# How a nanobody's CDR3 meets the strand and helix of FRMPD2

A tryptophan marks this site on human FERM and PDZ domain-containing protein 2 (FRMPD2). It sits in a loop leading into a β-strand, with a helix alongside. The structures and binding changes described here are all computed, and none has been measured.

Target sequence: RDLCVVLLNGQHLEVKCDVESTVGAVFNAVTSFANLEELTYFGLAYMKSKEFFFLDSETRLCKIAPEGWREQPQKTSMNTFTLFLRIKFFVSHYGLLQHSLTRHQFYLQLRKDILEERLYCNEEILLQLGVLALQAEFGNYPKEQVESKPYFHVEDYIPASLIERMTALRVQVEVSEMHRLSSALWGEDAELKFLRVTQQLPEYGVLVHQVFSEKRRPEEEMALGICAKGVIVYEVKNNSRIAMLRFQWRETGKISTYQKKFTITSSVTGKKHTFVTDSAKTSKYLLDLCSAQHGFNAQMG

Starting nanobody: EVQLLESGGGLVQPGGSLRLSCAASGFTFSSYGMSWVRQAPGKGPEWVSGIDTEGGSTYYARSVKGRFTISRDNSKNTLYLQMNSLRAEDTAVYYCARGGVQTFYLNEGHFDPRGQGTLVTVSS

This is the structural model for those sequences.
């Protein structure tokens, strides 16, 4: 049976496996291929509705594979089984990462999350991050540059929504000018500065999942951000999310799930905050993710 | 007043089995889902298993799934936990609680045991 794993560098790795193979077996094969040694930060995830859901190592692939994956000898585009190597646990400072290859993986994911608009920040920071990515790839501003000619594709460095607001021409001019005025920085040094900027963002390391209000307002979409520090509650309108509540772990008395419901009980106020998910499986996943992030936070110290 | 009386704990070797019981009184037992929650020495409470009012739906923490079986007898107002393939990390005081919901406790004050619990020690 064939399985595709998407790596953070964009590589698609085809993995041959038995129908009885586990997620852990695939993870070991993929991380060995990628020469990764600091494995505790990473996991395999599947994508559902533009969200990543991490898998337990003992999960059998046949339990999560698309219909027909077990039975058919040939694959179709509709039945392609794809997993993603993603970072599940984000360190508070990149200096805690011991290997340059691990720091490079963090850079790759954070850059991809910025471009794909899973990680938000203001326009000035988006432009700065685009320049840092240019510097990581190309180093200094090209000396032989014709002023009006672009030397990069803006879509590779700046998210589409900012390009639409500023126009492609204005983005190209502003990024080029910032690049021209930047001090010499390239390769890993530029990636480290990218990490330094992104680790200061409010949504750094926040895993966001859609939920709905239990209080019946039919248009009200919400989201939960789960991270090492705790849980963030977002209201979602017009594809934009606004943080409404933040719960640090020490401010959280307990988290409960029942069927599709997910409830946070505050230790400070005693109030219960209940959200509805699309399935009992999702509610349990979110509770398990909170437990995992809390455990990681305790290890960081 | 709600009263829950846990029993059936003891000393057992790894791989062994125990069956815990919880006698309930002071409320309409059949109207509530029920849970088992354990607390190991020096650690916070950990939800272990839950069961709905009729016993038709059962739920388990990942750490015990496949090894533990929760059940209830509404005619006797009694909750049970069959524990098989016991491990050293199962050592804890086990409590029963009203409510069948899976819970992650971050603050011990949000777990309100109504009984003394029953001690399970798994040791070679």
């Amino acid at each position: 049976r064939d399985l595709c794993v998407v790596l953070l560098n964009g590589q698609h790795l085809e993995v041959k496996c038995d129908v009885e193979s586990t997620v852990g077996a695939v993870f070991n094969a993929v991380t060995s291929f990628a020469n990764l040694e600091e494995l505790t930060y990473f996991g395999l995830a599947y994508m559902k509705s533009k969200e990543f859901f991490f898998l337990d190592s003992e999960t059998r692939l046949c339990k999560i594979a698309p219909e027909g994956w077990r039975e058919q000898p040939q694959k179709t585009s509709m039945n392609t089984f794809t997993l993603f190597l993603r970072i599940k646990f984000f360190v508070s400072h990149y200096g805690l990462l011991q290997h340059s290859l691990t720091r490079h993986q963090f850079y790759l994911q954070l850059r991809k999350d910025i471009l794909e608009e899973r990680l938000y920040c203001n326009e000035e920071i988006l432009l700065q991050l685009g320049v840092l990515a240019l510097q990581a790839e190309f180093g200094n501003y090209p000396k032989e540059q014709v002023e009006s000619k672009p030397y990069f594709h803006v879509e590779d460095y700046i998210p589409a929504s900012l390009i639409e607001r500023m126009t492609a021409l204005r983005v190209q001019v502003e990024v080029s000018e910032m690049h021209r005025l930047s001090s010499a920085l390239w390769g890993e040094d530029a990636e480290l500065k990218f990490l330094r900027v992104t680790q200061q963002l409010p949504e750094y390391g926040v895993l966001v999942h859609q939920v709905f209000s239990e209080k019946r307002r039919p248009e009200e979409e919400m989201a939960l951000g789960i991270c090492a520090k705790g849980v963030i509650v977002y209201e979602v309108k017009n594809n934009s999310r606004i943080a409404m509540l933040r719960f640090q772990w020490r401010e959280t008395g307990k988290i409960s799930t029942y069927q599709k419901k997910f409830t946070i009980t505050s230790s400070v106020t005693g109030k219960k905050h209940t959200f509805v998910t699309d399935s009992a499986k999702t509610s349990k996943y979110l509770l398990d993710l909170c437990s995992a992030q809390h455990g990681f936070n305790a290890q960081m110290g | 007043e709600v009263q829950l009386l846990e029993s059936g704990g003891g000393l057992v070797q790894p791989g062994g089995s125990l069956r815990l019981s919880c006698a309930a009184s002071g409320f309409t037992f059949s109207s509530y889902g029920m849970s088992w929650v354990r607390q190991a020495p020096g650690k916070g409470p950990e939800w272990v298993s839950g069961i709905d009012t009729e016993g038709g739906s059962t739920y388990y923490a990942r750490s015990v799934k496949g090894r533990f079986t929760i059940s209830r007898d509404n005619s006797k107002n009694t909750l049970y936990l069959q524990m098989n393939s016991l491990r050293a990390e199962d050592t804890a005081v086990y409590y029963c609680a009203r409510g069948g919901v899976q819970t992650f406790y971050l603050n011990e004050g949000h777990f309100d045991p109504r009984g003394q619990g029953t001690l399970v020690t798994v040791s070679s």

Numbering is sequential along each chain, with no antibody scheme. In the starting model, binder CDR3 residues Q102, F104, L106 and N107 make backbone hydrogen bonds along the target strand at T257, I255 and G253. The binder's framework R62 forms salt bridges with target D56 and D288. Each design is built from and compared with the best so far, called the reference.

## The strand around S256 and the neighboring helix

The first design changes T to Q at binder position 103, and predicted affinity decreases sharply. The threonine rests against target K254 and hydrogen bonds to S256, whereas the glutamine variant cannot be placed reliably. A short, β-branched side chain may suit this extended backbone better than a long, flexible one.

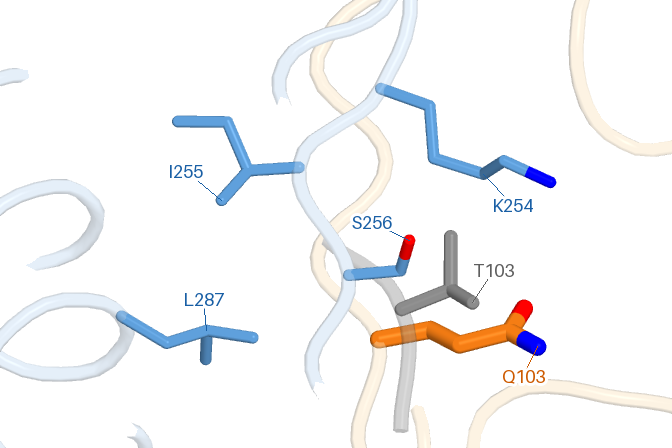
T to Q at position 103, with the old side chain in gray, the new one in orange, and target K254, I255, S256 and L287 in blue. Only one of the repeated predictions is pictured each time, with dashes for its possible hydrogen bonds; some don't hold up in repeat predictions, and the text doesn't count them.

Next comes Q to E at position 102, which is predicted to be beneficial. The residue keeps its backbone bond to target T257 and its packing against L287, while its hydrogen bond to K284 becomes a salt bridge. That charge pairing apparently outweighs any repulsion from nearby target D288. The design with E102 becomes the reference.

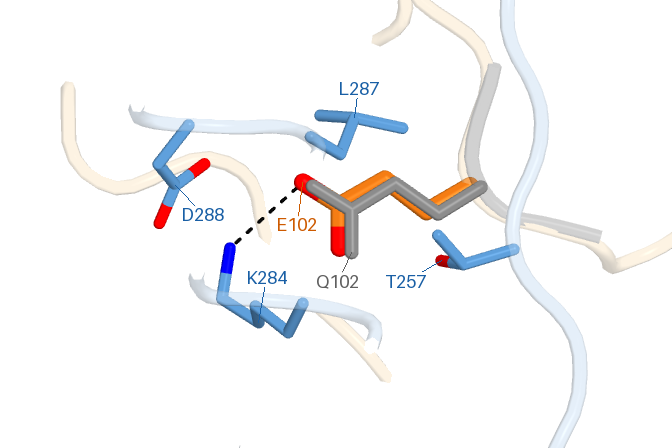
Q to E at position 102, beside target T257, K284, L287 and D288.

Combining V to Q at position 101, T to Q at 103 and H to D at 110 has a strongly negative predicted effect. Binder Q101 touches target T257 as well as Y258, and binder R62 gains contact with target E58. However, Q103 hydrogen bonds to target K254 in place of S256, and D110 keeps only target G253, losing the histidine's contacts with K254 and S267. Either change could contribute to the decline.

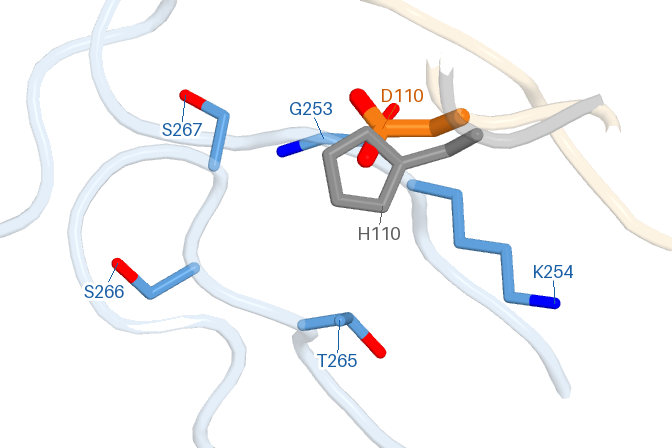
H to D at position 110, near target G253, K254, T265, S266 and S267.

With T to H at position 103, F to Y at 104 and H to D at 110, predicted affinity decreases greatly. In the reference, binder F104 lies against target helix residues L287, S291 and H294, while T103 and H110 both touch target K254. The variant has no dependable binding mode, and the mutations' separate effects cannot be read from it.

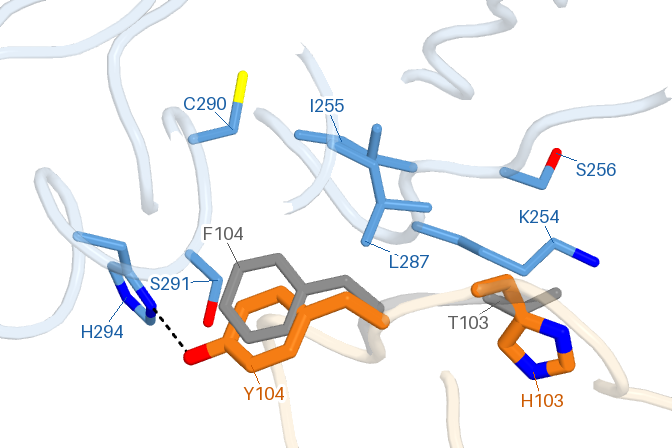
F to Y at position 104 and T to H at 103, with target K254, S256, L287, S291 and H294.

Another design takes V to Y at position 101, T to L at 103 and H to G at 110, and is predicted to be highly deleterious. Leucine cannot reproduce the threonine's hydrogen bond to target S256, glycine removes the histidine's packing surface, and tyrosine adds bulk where valine meets target Y258. These remain possible causes, since the modelled placement is uncertain.

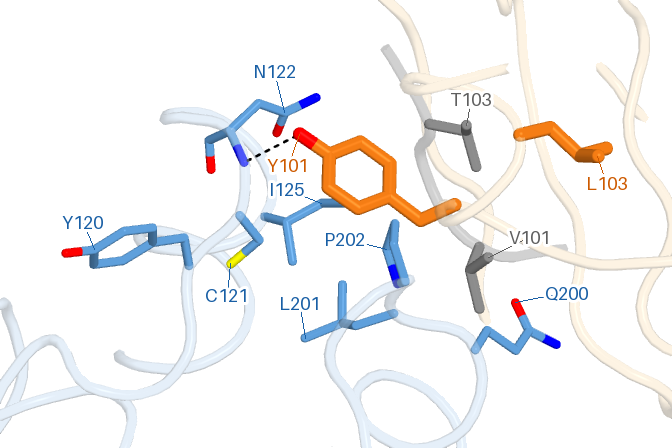
V to Y at position 101 and T to L at 103, with the old binder overlaid on the new pose near target Y120, C121, Q200 and L201.

## The patch between W249 and H294

The reference still differs from the start only by E102. Adding F to Y at position 104, L to I at 106 and H to Y at 110 increases predicted affinity. Binder Y104 retains the ring's contacts with the helix and adds a hydrogen bond to target H294. I106 keeps its backbone bond to target G253 and its packing against W249, T252, I255 and H294, though it gives up leucine's packing against G253 and K254.

Binder Y110 preserves the histidine's contacts, reaches target T265 and hydrogen bonds to the backbone of S266. The tyrosines' added interactions plausibly help, but no mutation is tested alone. All three carry forward.

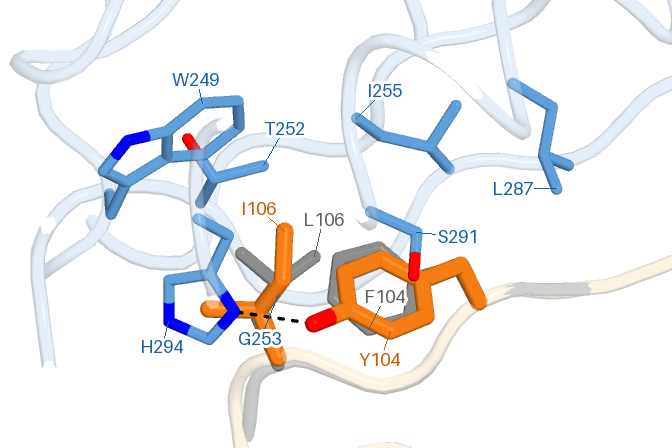
L to I at position 106 and F to Y at 104, among target W249, T252, I255, L287 and H294.

For Y to T at position 105 together with I to F at 106, the predicted effect is strongly negative. Binder Y105 lies against target K254, and threonine offers much less surface to a lysine's long side chain. Phenylalanine may also be too large for the space isoleucine occupies. There is no trustworthy complex in which to check either idea.

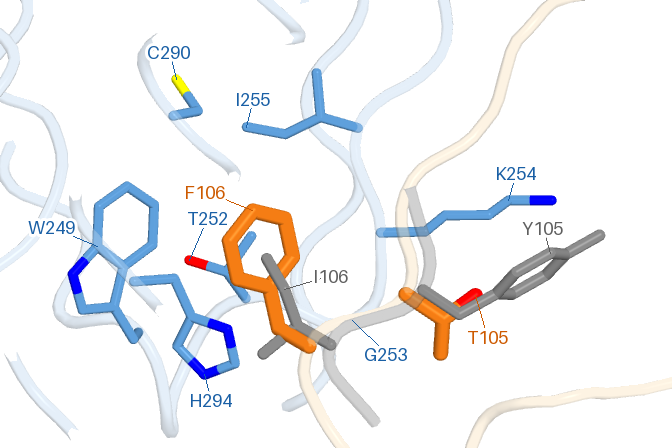
I to F at position 106 and Y to T at 105, with target W249, T252, K254, I255 and H294.

On its own, I to Y at position 106 is predicted to be severely deleterious. Isoleucine nestles among target W249, T252, I255 and H294, while the tyrosine variant finds no convincing placement. Since leucine and isoleucine both fit and both aromatic variants fare poorly, this patch probably prefers a medium-sized aliphatic side chain.

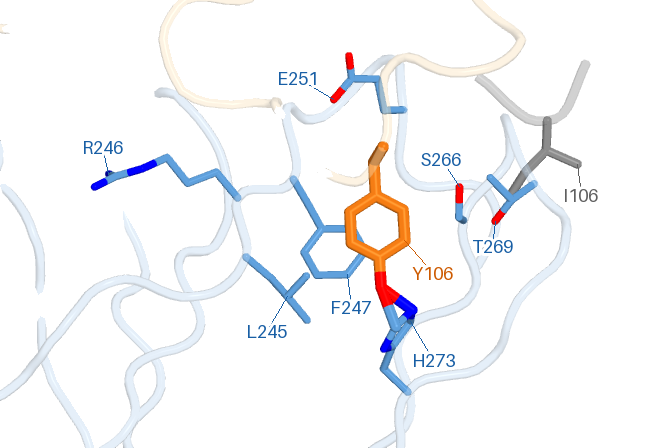
I to Y at position 106, with the old binder overlaid on the new pose near target L245, R246, F247 and E251.

## The ends of the strand, at Y258 and G253

Pairing V to S at position 101 with N to D at 107 has a positive predicted effect, and both enter the reference. The contacts do not explain the gain. Where valine packs against target Y258, serine only grazes S256, T257 and Y258, and aspartate keeps asparagine's backbone bond and packing at target G253.

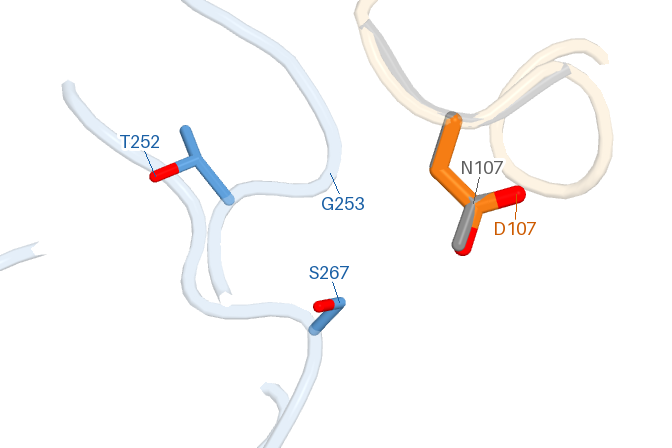
N to D at position 107, beside target T252, G253 and S267.

The next design changes S to V at position 101 and T to N at 103, and predicted affinity decreases steeply. Its placement is too uncertain to show whether asparagine can replace threonine against target K254 and S256. Valine is accommodated in earlier references, which casts suspicion on N103, although those references lack D107.

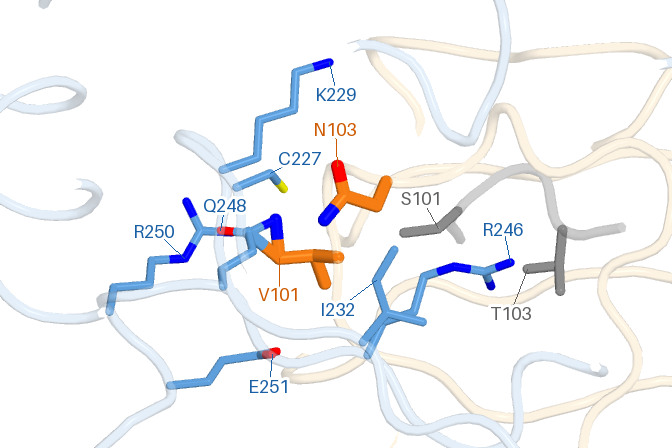
T to N at position 103 and S to V at 101, with the old binder overlaid on the new pose near target K229, R246, Q248 and R250.

Changing S to V at position 101 alongside E to Q at 102 is predicted to be strongly deleterious. Glutamine cannot form the salt bridge to target K284, which may account for part of the loss. Yet no reliable complex emerges, even though both residues occur in the starting design. Their effect seems to depend on the rest of the loop.

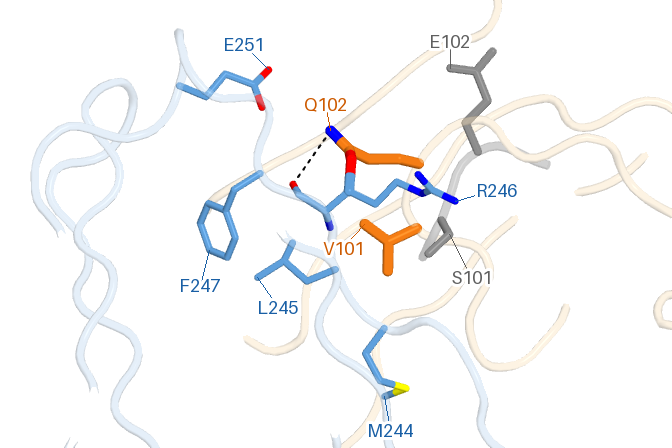
E to Q at position 102 and S to V at 101, with the old binder overlaid on the new pose near target M244, L245, R246 and F247.

The combination of I to L at position 106 and D to Q at 107 is predicted to be neutral, so the reference keeps I106 and D107. Leucine regains packing against target G253 and K254. Glutamine adds hydrogen bonds to target S267 and the backbones of R250 and T252, while binder E102 loses its packing against target K284. A richer set of contacts need not mean higher predicted affinity.

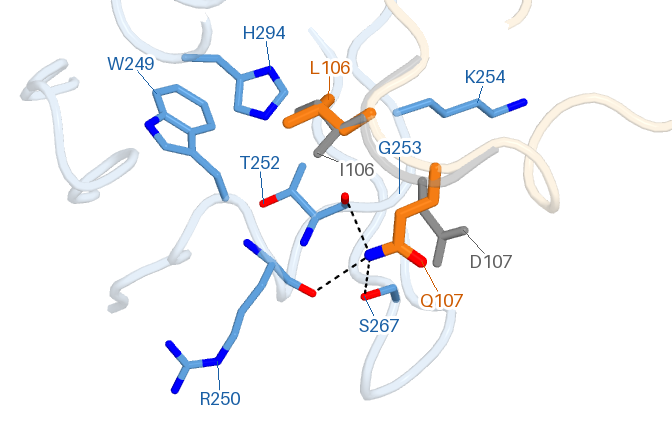
I to L at position 106 and D to Q at 107, with target W249, R250, T252, G253 and S267.

## The helix face and the patch around S267

With E to Q at position 102, T to W at 103 and Y to L at 104, the predicted effect is large and negative. The design removes the charge that pairs with target K284, the hydroxyl that bonds to S256 and the ring that meets H294. It yields no credible binding geometry, and the loss cannot be assigned to any one mutation.

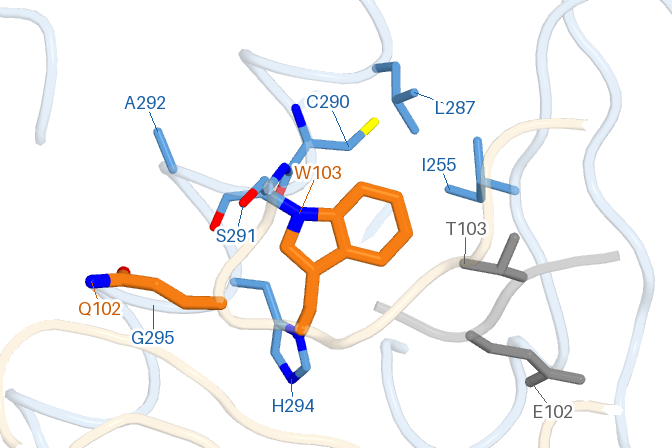
T to W at position 103 and E to Q at 102, with the old binder overlaid on the new pose near target I255, L287, S291 and H294.

When S to V at position 101 accompanies Y to F at 110, predicted affinity decreases markedly. Binder Y110 covers target G253, K254, T265 and S267, and the variant's contacts cannot be established. The missing hydroxyl is a tempting explanation, but the hydrogen bond to target S266 is already absent in this reference. Valine may matter too, since every design that restores it alongside D107 fares poorly.

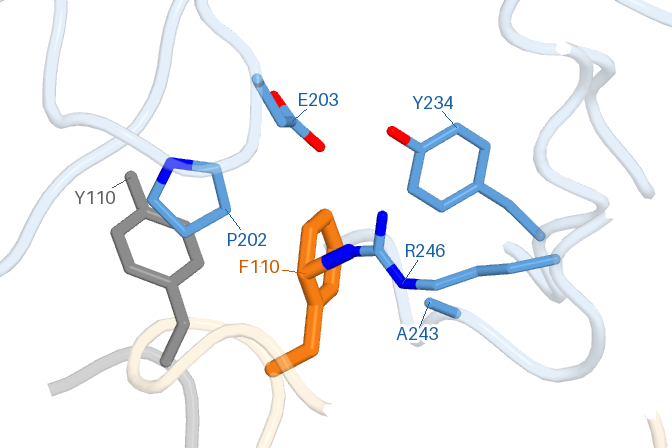
Y to F at position 110, with the old binder overlaid on the new pose near target P202, E203, Y234, A243 and R246.

## The whole interface

The best design carries S101, E102, Y104, I106, D107 and Y110. Its predicted binding is far better than the start's, and its interface is modelled with confidence.

Best sequence: EVQLLESGGGLVQPGGSLRLSCAASGFTFSSYGMSWVRQAPGKGPEWVSGIDTEGGSTYYARSVKGRFTISRDNSKNTLYLQMNSLRAEDTAVYYCARGGSETYYIDEGYFDPRGQGTLVTVSS

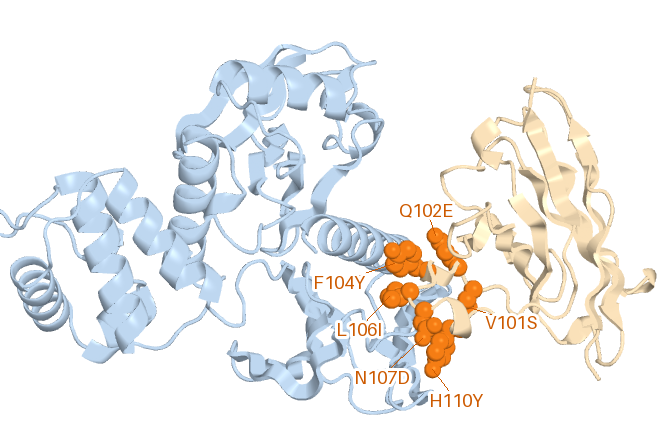
The final complex, with the target in pale blue, the binder in pale orange and side chains that differ from the start as orange spheres.

The predictions favor a CDR3 whose backbone pairs with the target strand through binder positions 102, 104, 106 and 107, with framework R62 reaching target D56. The clearest side-chain preferences are glutamate at 102 for target K284, threonine at 103 for target S256, and isoleucine or leucine at 106 beside target W249. Tyrosines at 104, 105 and 110 cover the helix, target K254 and the S267 patch, respectively. Support for these, and for serine at 101 with aspartate or glutamine at 107, comes only from combined mutations.

The predictions argue against aromatic residues at 106, against replacing T103 and, less certainly, against restoring valine at 101 in the final loop.